Side-chain replacements in an antibody Fv against Bacillus subtilis YjcQ

The binder covers a patch of loops on YjcQ, an uncharacterized protein from Bacillus subtilis, along with a short strand and parts of nearby helices. This surface mixes hydrophobic and aromatic side chains with glutamates, lysines and glycines whose backbone is open to hydrogen bonding.

Target sequence: MNKDKLRYAILKEIFEGNTPLSENDIGVTEDQFDDAVNFLKREGYIIGVHYSDDRPHLYKLGPELTEKGENYLKENGTWSKAYKTIKEIKDWIK

Starting Fv: VH: QVQLQESGPGLVKPSQTLSLTCSFSGFSRSVYSHSLGWIRQPSGKGLEWLAYIYRKKNMQYNPSLKSRLTISKDTSKNQVSLKITSVTAADTAVYFCARVFDGSFDYWGQGTLVTVSS VL: DIQMTQSTSSLSASVGDRVTITCRASQRISDHLAWYQQKPGKAVKLLIYYASRLQSGVPSRFSGSGSGTDYTLTISSLQQEDFATYFCQQVTITSITFGQGTKLEIK

The two are predicted to dock like this:
Amino acid sequence: MNKDKLRYAILKEIFEGNTPLSENDIGVTEDQFDDAVNFLKREGYIIGVHYSDDRPHLYKLGPELTEKGENYLKENGTWSKAYKTIKEIKDWIK
Amino acid sequence: QVQLQESGPGLVKPSQTLSLTCSFSGFSRSVYSHSLGWIRQPSGKGLEWLAYIYRKKNMQYNPSLKSRLTISKDTSKNQVSLKITSVTAADTAVYFCARVFDGSFDYWGQGTLVTVSS
Amino acid sequence: DIQMTQSTSSLSASVGDRVTITCRASQRISDHLAWYQQKPGKAVKLLIYYASRLQSGVPSRFSGSGSGTDYTLTISSLQQEDFATYFCQQVTITSITFGQGTKLEIK
């Protein structure tokens, strides 16, 4: 599983308003999802991450990209059409 | 410098549609990039969250009012709007817009009173 | 759904007092618990976010604490300008809920 692609996919889904978002929506493990979300929050790509039961959550309300997160999407613009639906993310990030 | 300012009709007759506008100014990024919400407060009562919008299509509504509410942005005017259909006296309140940042409402407008009366 | 209860609706205190206002959730909530101050004729102000973080520009006499279901706002030495109504707020997966408010009045 490509970590940079998973990070991109999470950013794109938040940007397009596809929250709430969980590991089950994407078809990755909790550890893979949590690692990606924690990276994105820690490195300043997103805000509005809620913590409950020692895990990060992307609820419907709150999650949004920082300017750094928006720039990341632009810098990786060739990935913008790599998949169409959330169900396709798992196959793309392999 | 940073301001949110509500604008509304003051008085609305029952069964009509209440339209509110929030002007968003003084922030480094436009209203498009920000999350905003609407909250209301009937006289002598608590705060009631109504609606949320991030960008243009990430919208959420208070479920008790969902069928009557519409939130939208006009990015060219740097504004957020709320519509409430089929109003009754129960919709009489002060209406606030506020910016959502990191899950909290960090900047509020001063509020605008809307009265629903015959 | 999750209810936020502020068991004290009104509290009387004097300038210089240490004041504590409580907020209880009906079930365990996320770390996004906020406190707001409301005065008549003025914009509502955010005081505390993430349960314990002080908002920029808010005096250090304000502090927040708590986790799980029980949260508090503390004013360490009450000032004349602190007489106001105080609300807690949390966010669920799909909605936002406020406490009923606690009015802090001059004794």
């Amino acid at each position: 599983m490509n970590k940079d692609k998973l990070r991109y996919a999470i950013l794109k889904e938040i940007f397009e308003g596809n929250t709430p978002l969980s590991e089950n929506d994407i078809g990755v493990t909790e550890d893979q999802f949590d690692d990606a979300v924690n990276f994105l929050k820690r490195e300043g790509y997103i805000i509005g991450v809620h913590y409950s039961d020692d895990r990060p959550h992307l609820y419907k309300l709150g999650p949004e990209l920082t300017e750094k997160g928006e720039n990341y999407l632009k810098e990786n613009g060739t990935w913008s059409k790599a998949y169409k639906t959330i169900k396709e993310i798992k196959d793309w990030i392999k | 410098q940073v301001q949110l300012q509500e604008s509304g009709p003051g008085l609305v007759k029952p069964s009509q549609t209440l339209s509110l506008t929030c002007s968003f100014s003084g922030f480094s990024r436009s209203v498009y990039s920000h999350s905003l919400g609407w909250i209301r407060q009937p006289s002598g009562k608590g705060l009631e969250w109504l609606a949320y919008i991030y960008r243009k299509k990430n919208m959420q509504y208070n479920p008790s009012l969902k069928s009557r509410l519409t939130i939208s942005k006009d990015t060219s005017k740097n504004q957020v709007s709320l519509k409430i259909t089929s109003v009754t006296a129960a919709d009489t309140a002060v209406y606030f817009c506020a910016r959502v940042f990191d899950g909290s409402f960090d900047y509020w407008g001063q509020g605008t009173l809307v009265t629903v009366s015959s | 759904d999750i209810q936020m209860t502020q068991s004290t609706s009104s509290l009387s205190a004097s300038v210089g007092d240490r004041v504590t206002i409580t907020c209880r959730a009906s079930q365990r909530i996320s770390d996004h618990l906020a406190w707001y101050q409301q005065k008549p004729g003025k914009a509502v102000k955010l005081l505390i976010y993430y349960a314990s973080r002080l908002q920029s520009g808010v005096p250090s006499r304000f502090s927040g604490s708590g986790s799980g279901t029980d949260y508090t706002l503390t004013i360490s030495s009450l000032q004349q300008e602190d007489f106001a109504t105080y609300f807690c707020q949390q966010v669920t997966i799909t909605s936002i809920t406020f406490g009923q408010g606690t009015k802090l009045e001059i004794k």

Every structure and every verdict on binding here comes from computation, with no experiment behind it. Numbering is sequential along each chain. Binder residues carry VH or VL, and numbered residues without a chain label belong to the target. Each mutant is made from and compared with the template, the best design so far.

The first mutant combines VH S33R, VL V91N and VL T94D. VL Val91 rests against target His50, while VH Ser33 grazes Glu64 and Glu70, and VL Thr94 grazes Lys60 and Leu61. The set is predicted to be strongly deleterious. No reliable binding mode emerges, and the blame cannot be divided among the replacements.

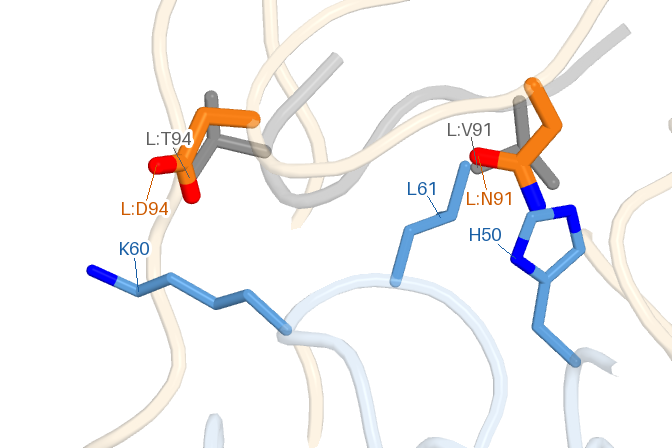
VL V91N and VL T94D are shown with old side chains in gray, new ones in orange, and target His50, Lys60 and Leu61 in blue. Throughout, dashed lines are the polar contacts of just the one model drawn; the text follows the consensus of the predictions, so the two can differ.

VH F101R replaces a CDR-H3 ring that lies against target Ile47. This mutant is predicted to bind worse. Arginine still reaches Ile47, but VH Arg55 loses its hydrogen bond to the Phe15 backbone while gaining a salt bridge with Glu70. A charged side chain probably suits the isoleucine less well than a nonpolar ring.

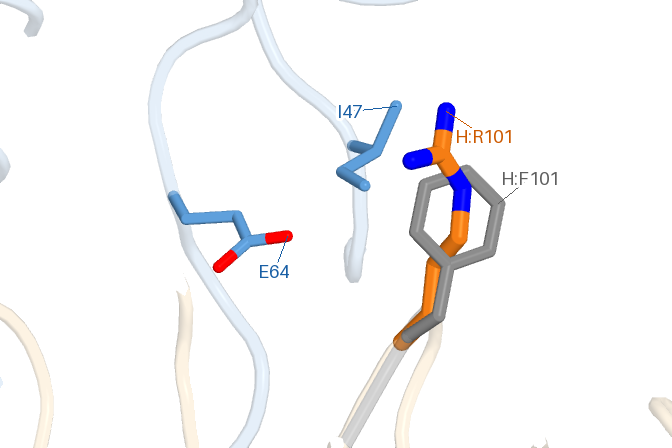
VH F101R is shown with target Ile47 and Glu64.

In CDR-H2, VH R55W changes an arginine that leans on target Phe15 and hydrogen bonds to its backbone. Predicted binding is far worse. The Fv cannot be placed with confidence, perhaps because a rigid indole cannot reproduce arginine's reach and hydrogen bonding.

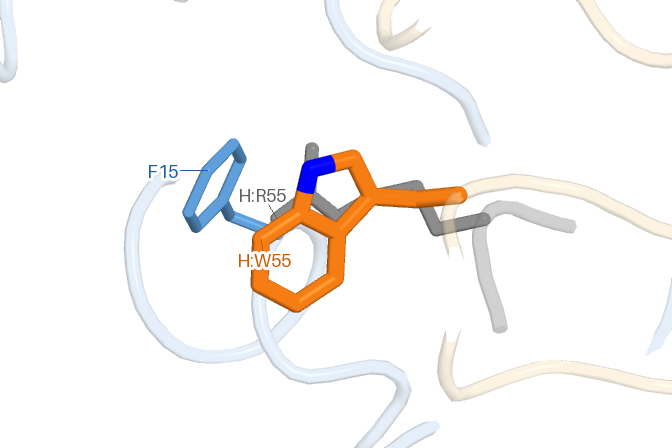
VH R55W is shown with target Phe15.

VL H32M, VL T92S and VL I93G come together. VL His32 contacts target His50, VL Thr92 brushes Tyr59, and VL Ile93 covers Pro20 and Tyr59 with a backbone bond to Lys60. The combination is predicted to be deleterious. Methionine meets Gly48 and His50, serine brushes Leu61, and glycine makes backbone bonds with Lys60 and Leu61. The isoleucine's packing is gone, as are the VH Asn58 bonds to Thr19 and Lys60, and either loss may contribute.

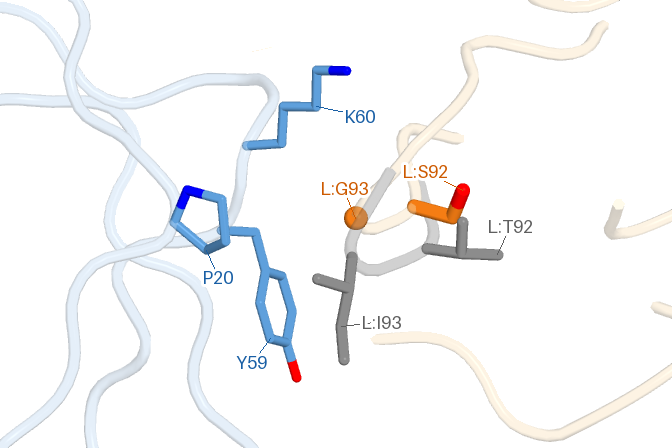
VL I93G and VL T92S appear with target Pro20, Tyr59 and Lys60.

VL S30L enlarges a CDR-L1 serine that sits against target His50 and Tyr59. The mutant is predicted to bind far worse. Leucine contacts Ser52 and Tyr59, while VH Trp49 leaves Leu61, VH Tyr54 leaves Ile14, and VH Tyr52 loses its bond to Gly62. Extra bulk at this edge seems to disturb the seating of VH.

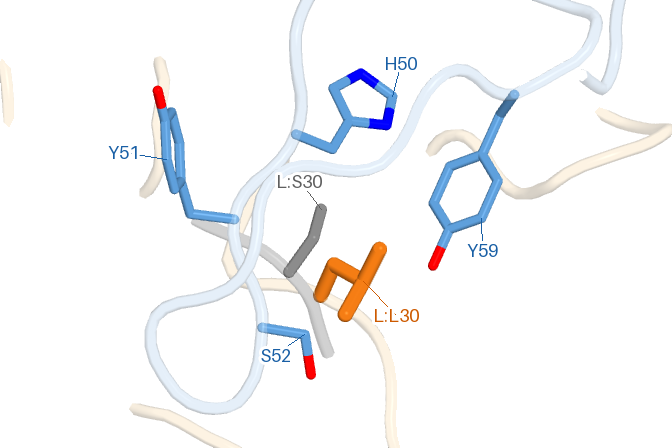
VL S30L appears with target His50, Tyr51, Ser52 and Tyr59.

The next mutant carries VH Y32T, VL H32F and VL I93H. VH Tyr32 has no lasting target contact, VL His32 touches His50, and VL Ile93 engages Pro20, Tyr59 and the Lys60 backbone. Together they are predicted to be slightly beneficial, and all three enter the template. Phenylalanine keeps His50, and the new histidine keeps only Tyr59. VH Ser33 and VH Ser35 gain hydrogen bonds to Glu70 and Glu64 respectively, which may offset VL Asp31 releasing Tyr51. No single replacement can take the credit.

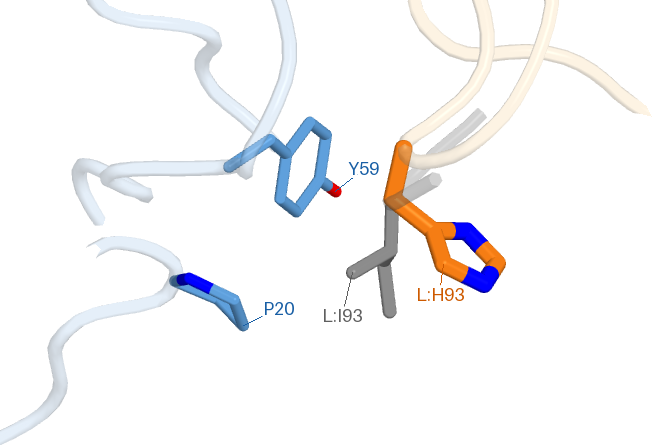
VL I93H is drawn with target Pro20 and Tyr59.

VH S28Y, VH Y54F and VL I96D follow. VH Tyr54 lies against target Ile14 and Glu64 and bonds to the Leu65 backbone, whereas VH Ser28 only skims Glu67 and VL Ile96 skims Leu61. The predicted effect is strongly deleterious, with no dependable pose. Removing the hydroxyl or putting a charge beside Leu61 could each be responsible.

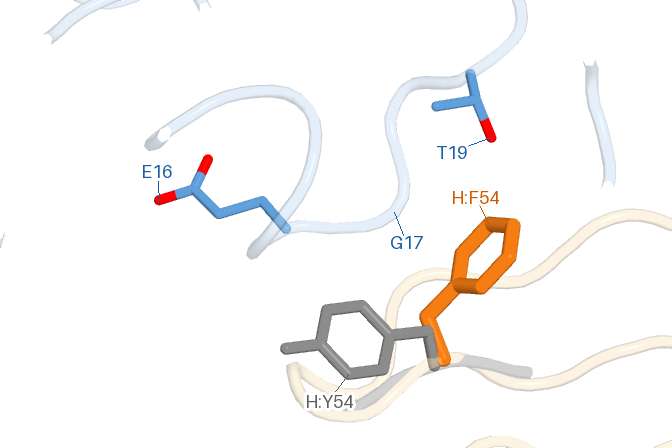
VH Y54F is shown with target Glu16, Gly17 and Thr19, the old binder overlaid on the new pose.

VH R29F removes a CDR-H1 arginine that contacts target Glu67 and forms a salt bridge with Glu70. Binding is predicted to be far worse. The complex has no trustworthy arrangement, plausibly because a neutral ring offers these acidic residues no counter-charge.

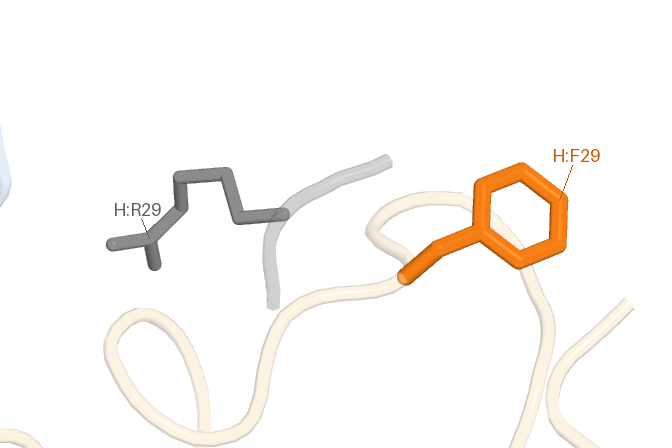
VH R29F is shown with the old binder overlaid on the new pose and no target residue close enough to draw.

VL H93G strips away the CDR-L3 side chain resting on target Tyr59. The replacement is predicted to be neutral and is not kept. Glycine makes a backbone bond with Lys60 and the Fv shifts, losing CDR-H1 contacts with Glu67 and Glu70 but gaining CDR-H2 bonds to Glu64 and Leu65. These changes appear to balance.

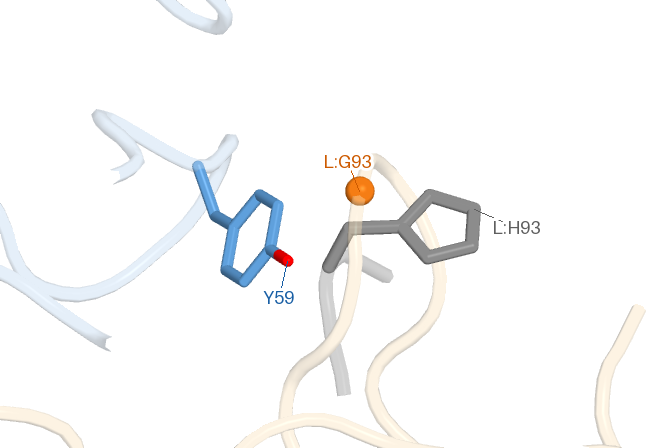
VL H93G is drawn with target Tyr59.

VH S35R is combined with VL F32M and VL H93E. VH Ser35 hydrogen bonds to target Glu64, VL Phe32 touches His50, and VL His93 touches Tyr59. This mutant is predicted to bind far worse. Arginine pairs with Glu64 and bonds to the Pro63 backbone, methionine keeps His50, and glutamate makes only glancing contact. The Fv moves and VH Arg29 trades its Glu70 salt bridge for one with Glu67, so new charge pairs may come at the expense of overall fit.

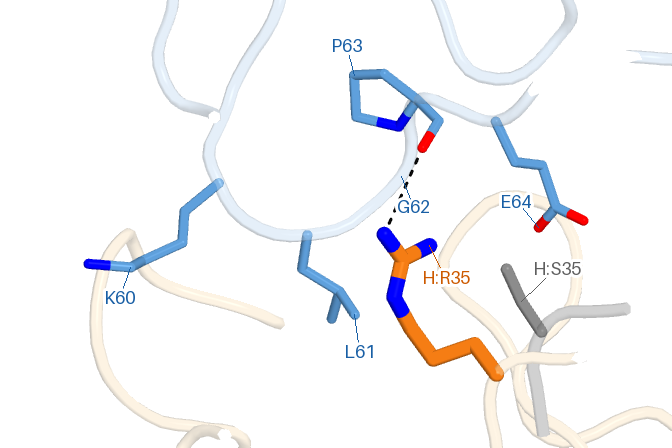
VH S35R appears with the target stretch from Lys60 to Glu64.

Another mutant joins VH R55Y, VH D102I and VL S30H. In the template, VH Arg55 engages target Phe15 and Glu70, VH Asp102 bonds to the Gly48 backbone, and VL Ser30 brushes His50 and Tyr51. The trio is predicted to be strongly deleterious. Its pose is uncertain, so the removal of polar partners is only a possible explanation.

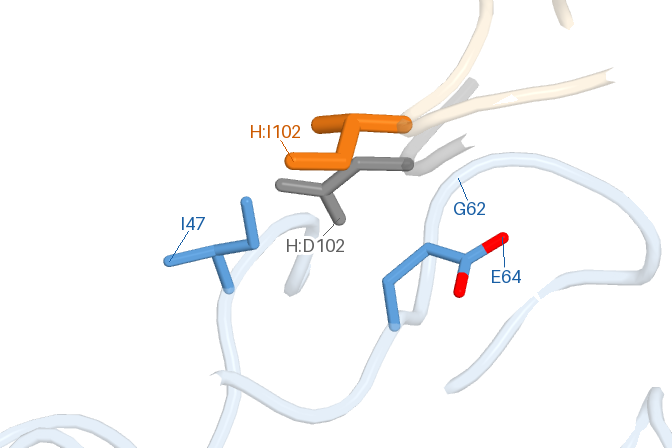
VH D102I is shown with target Ile47, Gly62 and Glu64, the old binder overlaid on the new pose.

VH R29L puts an aliphatic side chain in place of the arginine facing target Glu67 and Glu70. The prediction is far worse binding, without a credible pose. Since leucine fares like phenylalanine, the likely cause is the missing arginine rather than the shape of its substitute.

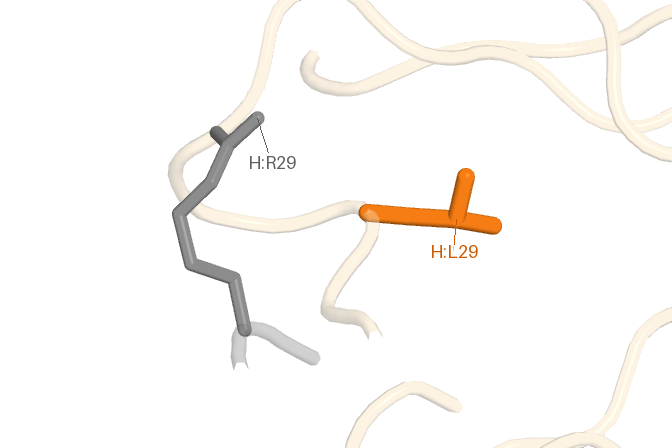
VH R29L is shown with the old binder overlaid on the new pose and no target residue within drawing range.

VH K57Y changes a CDR-H2 lysine that bonds to the backbone of target Glu16. It is predicted to be strongly deleterious. Tyrosine instead lies on Phe15 and bonds to its backbone, and the Fv shifts, parting VH Arg29 and VH Ser33 from Glu70. The ring may gain its local contacts by drawing the binder into a poorer position.

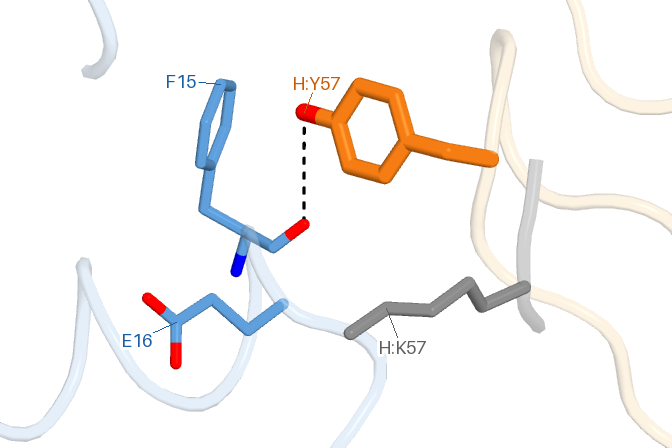
VH K57Y appears with target Phe15 and Glu16.

VH G103L adds a side chain at a CDR-H3 position with no persistent target contact. The mutant is predicted to bind far better and becomes the template. Leucine settles against Gly48 and His50, while VL Phe32 gives up His50. It probably fills space that glycine leaves empty, burying more surface while the polar contacts stay in place.

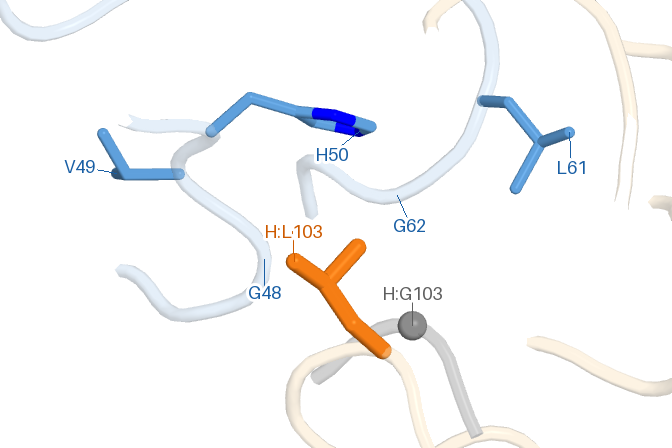
VH G103L is drawn with target Gly48, Val49, His50, Leu61 and Gly62.

VH Y52V shortens a CDR-H2 residue that covers target Leu61 and bonds to the Gly62 backbone. Far worse binding is predicted. Valine makes no stable contact, and the shifted Fv loses its CDR-H1 bonds to Glu70. The tyrosine's length and hydroxyl probably help hold the interface in register.

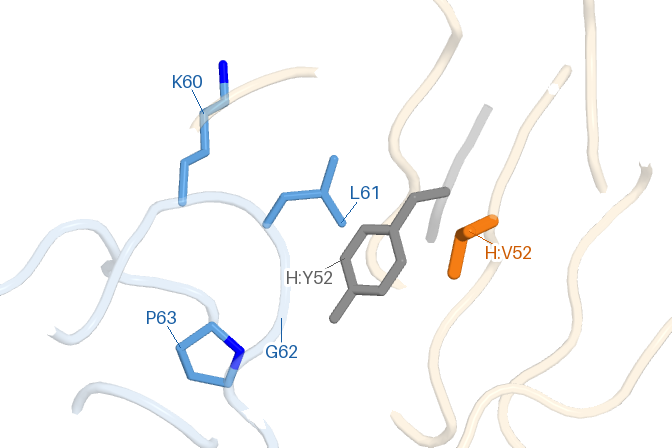
VH Y52V is drawn with target Lys60, Leu61, Gly62 and Pro63.

VH S33Y, VH D102W and VL H93S are tried together. VH Ser33 bonds to target Glu70, and VL His93 touches Tyr59. VH Asp102 now pairs with Lys41, contacts Ile47 and bonds to the Gly48 backbone. The set is predicted to be strongly deleterious. The new serine retains Tyr59, but tyrosine scarcely reaches Glu70 and tryptophan keeps only Ile47, which VH Phe101 loses. Exchanging small hydrogen-bonding residues for large rings is a plausible cause.

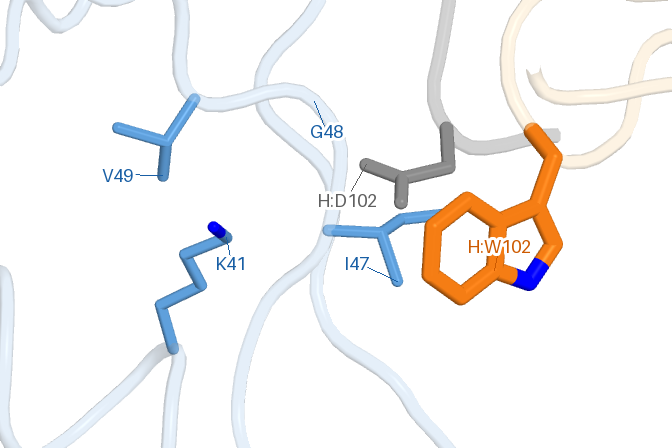
VH D102W appears with target Lys41, Ile47, Gly48 and Val49.

VH K57D, VH V100L and VH D102N form the next mutant. VH Lys57 contacts target Glu16 and Gly17, VH Val100 grazes Glu64, and VH Asp102 engages Lys41, Ile47 and Gly48. The predicted effect is neutral, so the template stands. The new aspartate and leucine touch the target only lightly. Asparagine loses the salt bridge but preserves Ile47 packing and the Gly48 bond, suggesting that these matter more than charge, although the replacements could be compensating for one another.

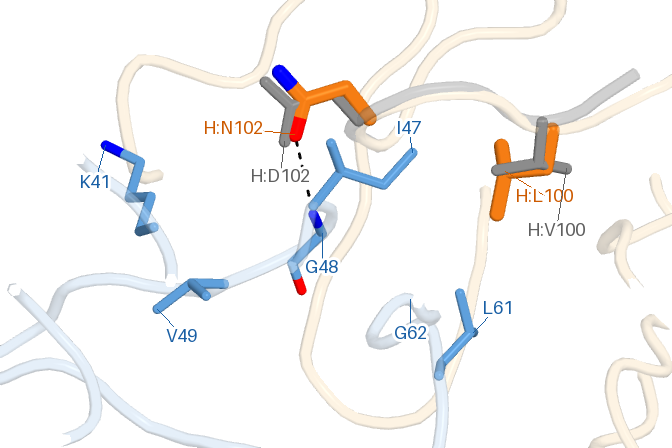
VH D102N and VH V100L appear with target Lys41, Ile47, Gly48, Leu61 and Gly62.

VH R29F returns on the template containing VH Leu103, where the arginine lies against target Glu67 and Glu70 and pairs with the latter. It is again predicted to bind far worse. No convincing pose forms, so the added CDR-H3 packing apparently cannot substitute for this arginine.

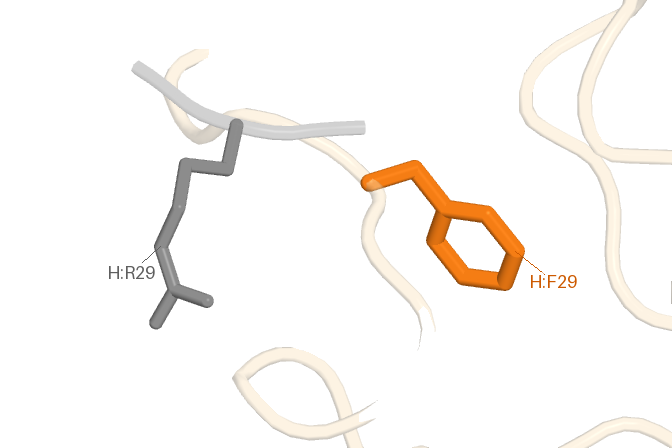
VH R29F is shown with the old binder superimposed on the new pose and no target residue near enough to include.

VH M59D replaces a CDR-H2 methionine in faint contact with target Lys60. The change is predicted to be slightly beneficial and is kept. Aspartate bonds to Lys60 through its own backbone, VH Asn58 moves a hydrogen bond from the Lys60 backbone to that of Gly17, and VH Arg55 gains Gly17 packing and a Glu70 salt bridge. Negative charge near the lysine may help, though no salt bridge between them is modelled.

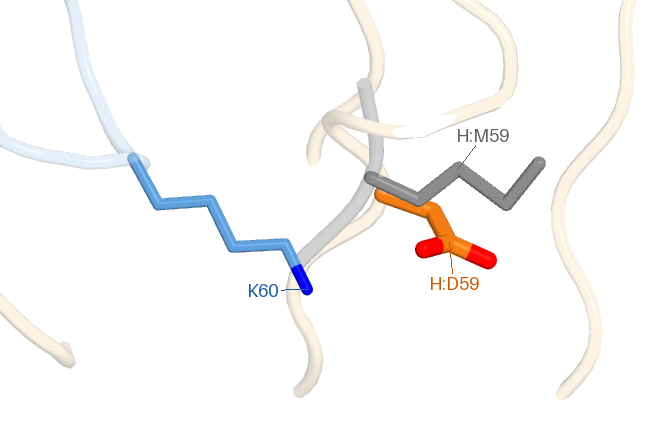
VH M59D is drawn with target Lys60.

This last template is the best design overall and is predicted to bind far better than the start, with a confidently modelled interface. It carries VH Y32T, VH M59D, VH G103L, VL H32F and VL I93H.

Final Fv: VH: QVQLQESGPGLVKPSQTLSLTCSFSGFSRSVTSHSLGWIRQPSGKGLEWLAYIYRKKNDQYNPSLKSRLTISKDTSKNQVSLKITSVTAADTAVYFCARVFDLSFDYWGQGTLVTVSS VL: DIQMTQSTSSLSASVGDRVTITCRASQRISDFLAWYQQKPGKAVKLLIYYASRLQSGVPSRFSGSGSGTDYTLTISSLQQEDFATYFCQQVTHTSITFGQGTKLEIK

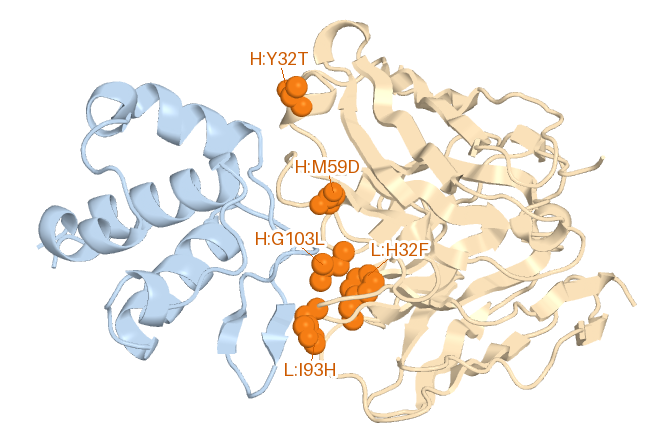
The whole final complex shows the target in pale blue and the binder in pale orange, with side chains that differ from the start as orange spheres.

The predictions favor a binder that covers the target's exposed loops with well-fitted nonpolar side chains, mostly from VH. Leucine at VH 103, against Gly48 and His50, gives the clearest gain. VH Phe101 suits Ile47, and VH Tyr52 combines packing on Leu61 with a bond to Gly62. VH Trp49, VL Val91 and VL Ile96 also surround Leu61, and VH Tyr54 spans Ile14, Glu64 and Leu65, though none of these four is tested alone.

Around that center, the predictions favor arginine at VH 29 facing Glu67 and Glu70, and at VH 55 beside Phe15, with a slight preference for aspartate at VH 59. Combined mutants suggest, less firmly, serines at VH 33 and VH 35 for the glutamates, and aspartate or asparagine at VH 102 for the Gly48 backbone. VL 93 appears more tolerant. The changes to avoid for predicted binding are hydrophobic replacements of either arginine, a positive charge at VH 101, a short side chain at VH 52, and added bulk at VL 30 or VH 57, where new local contacts come with losses elsewhere.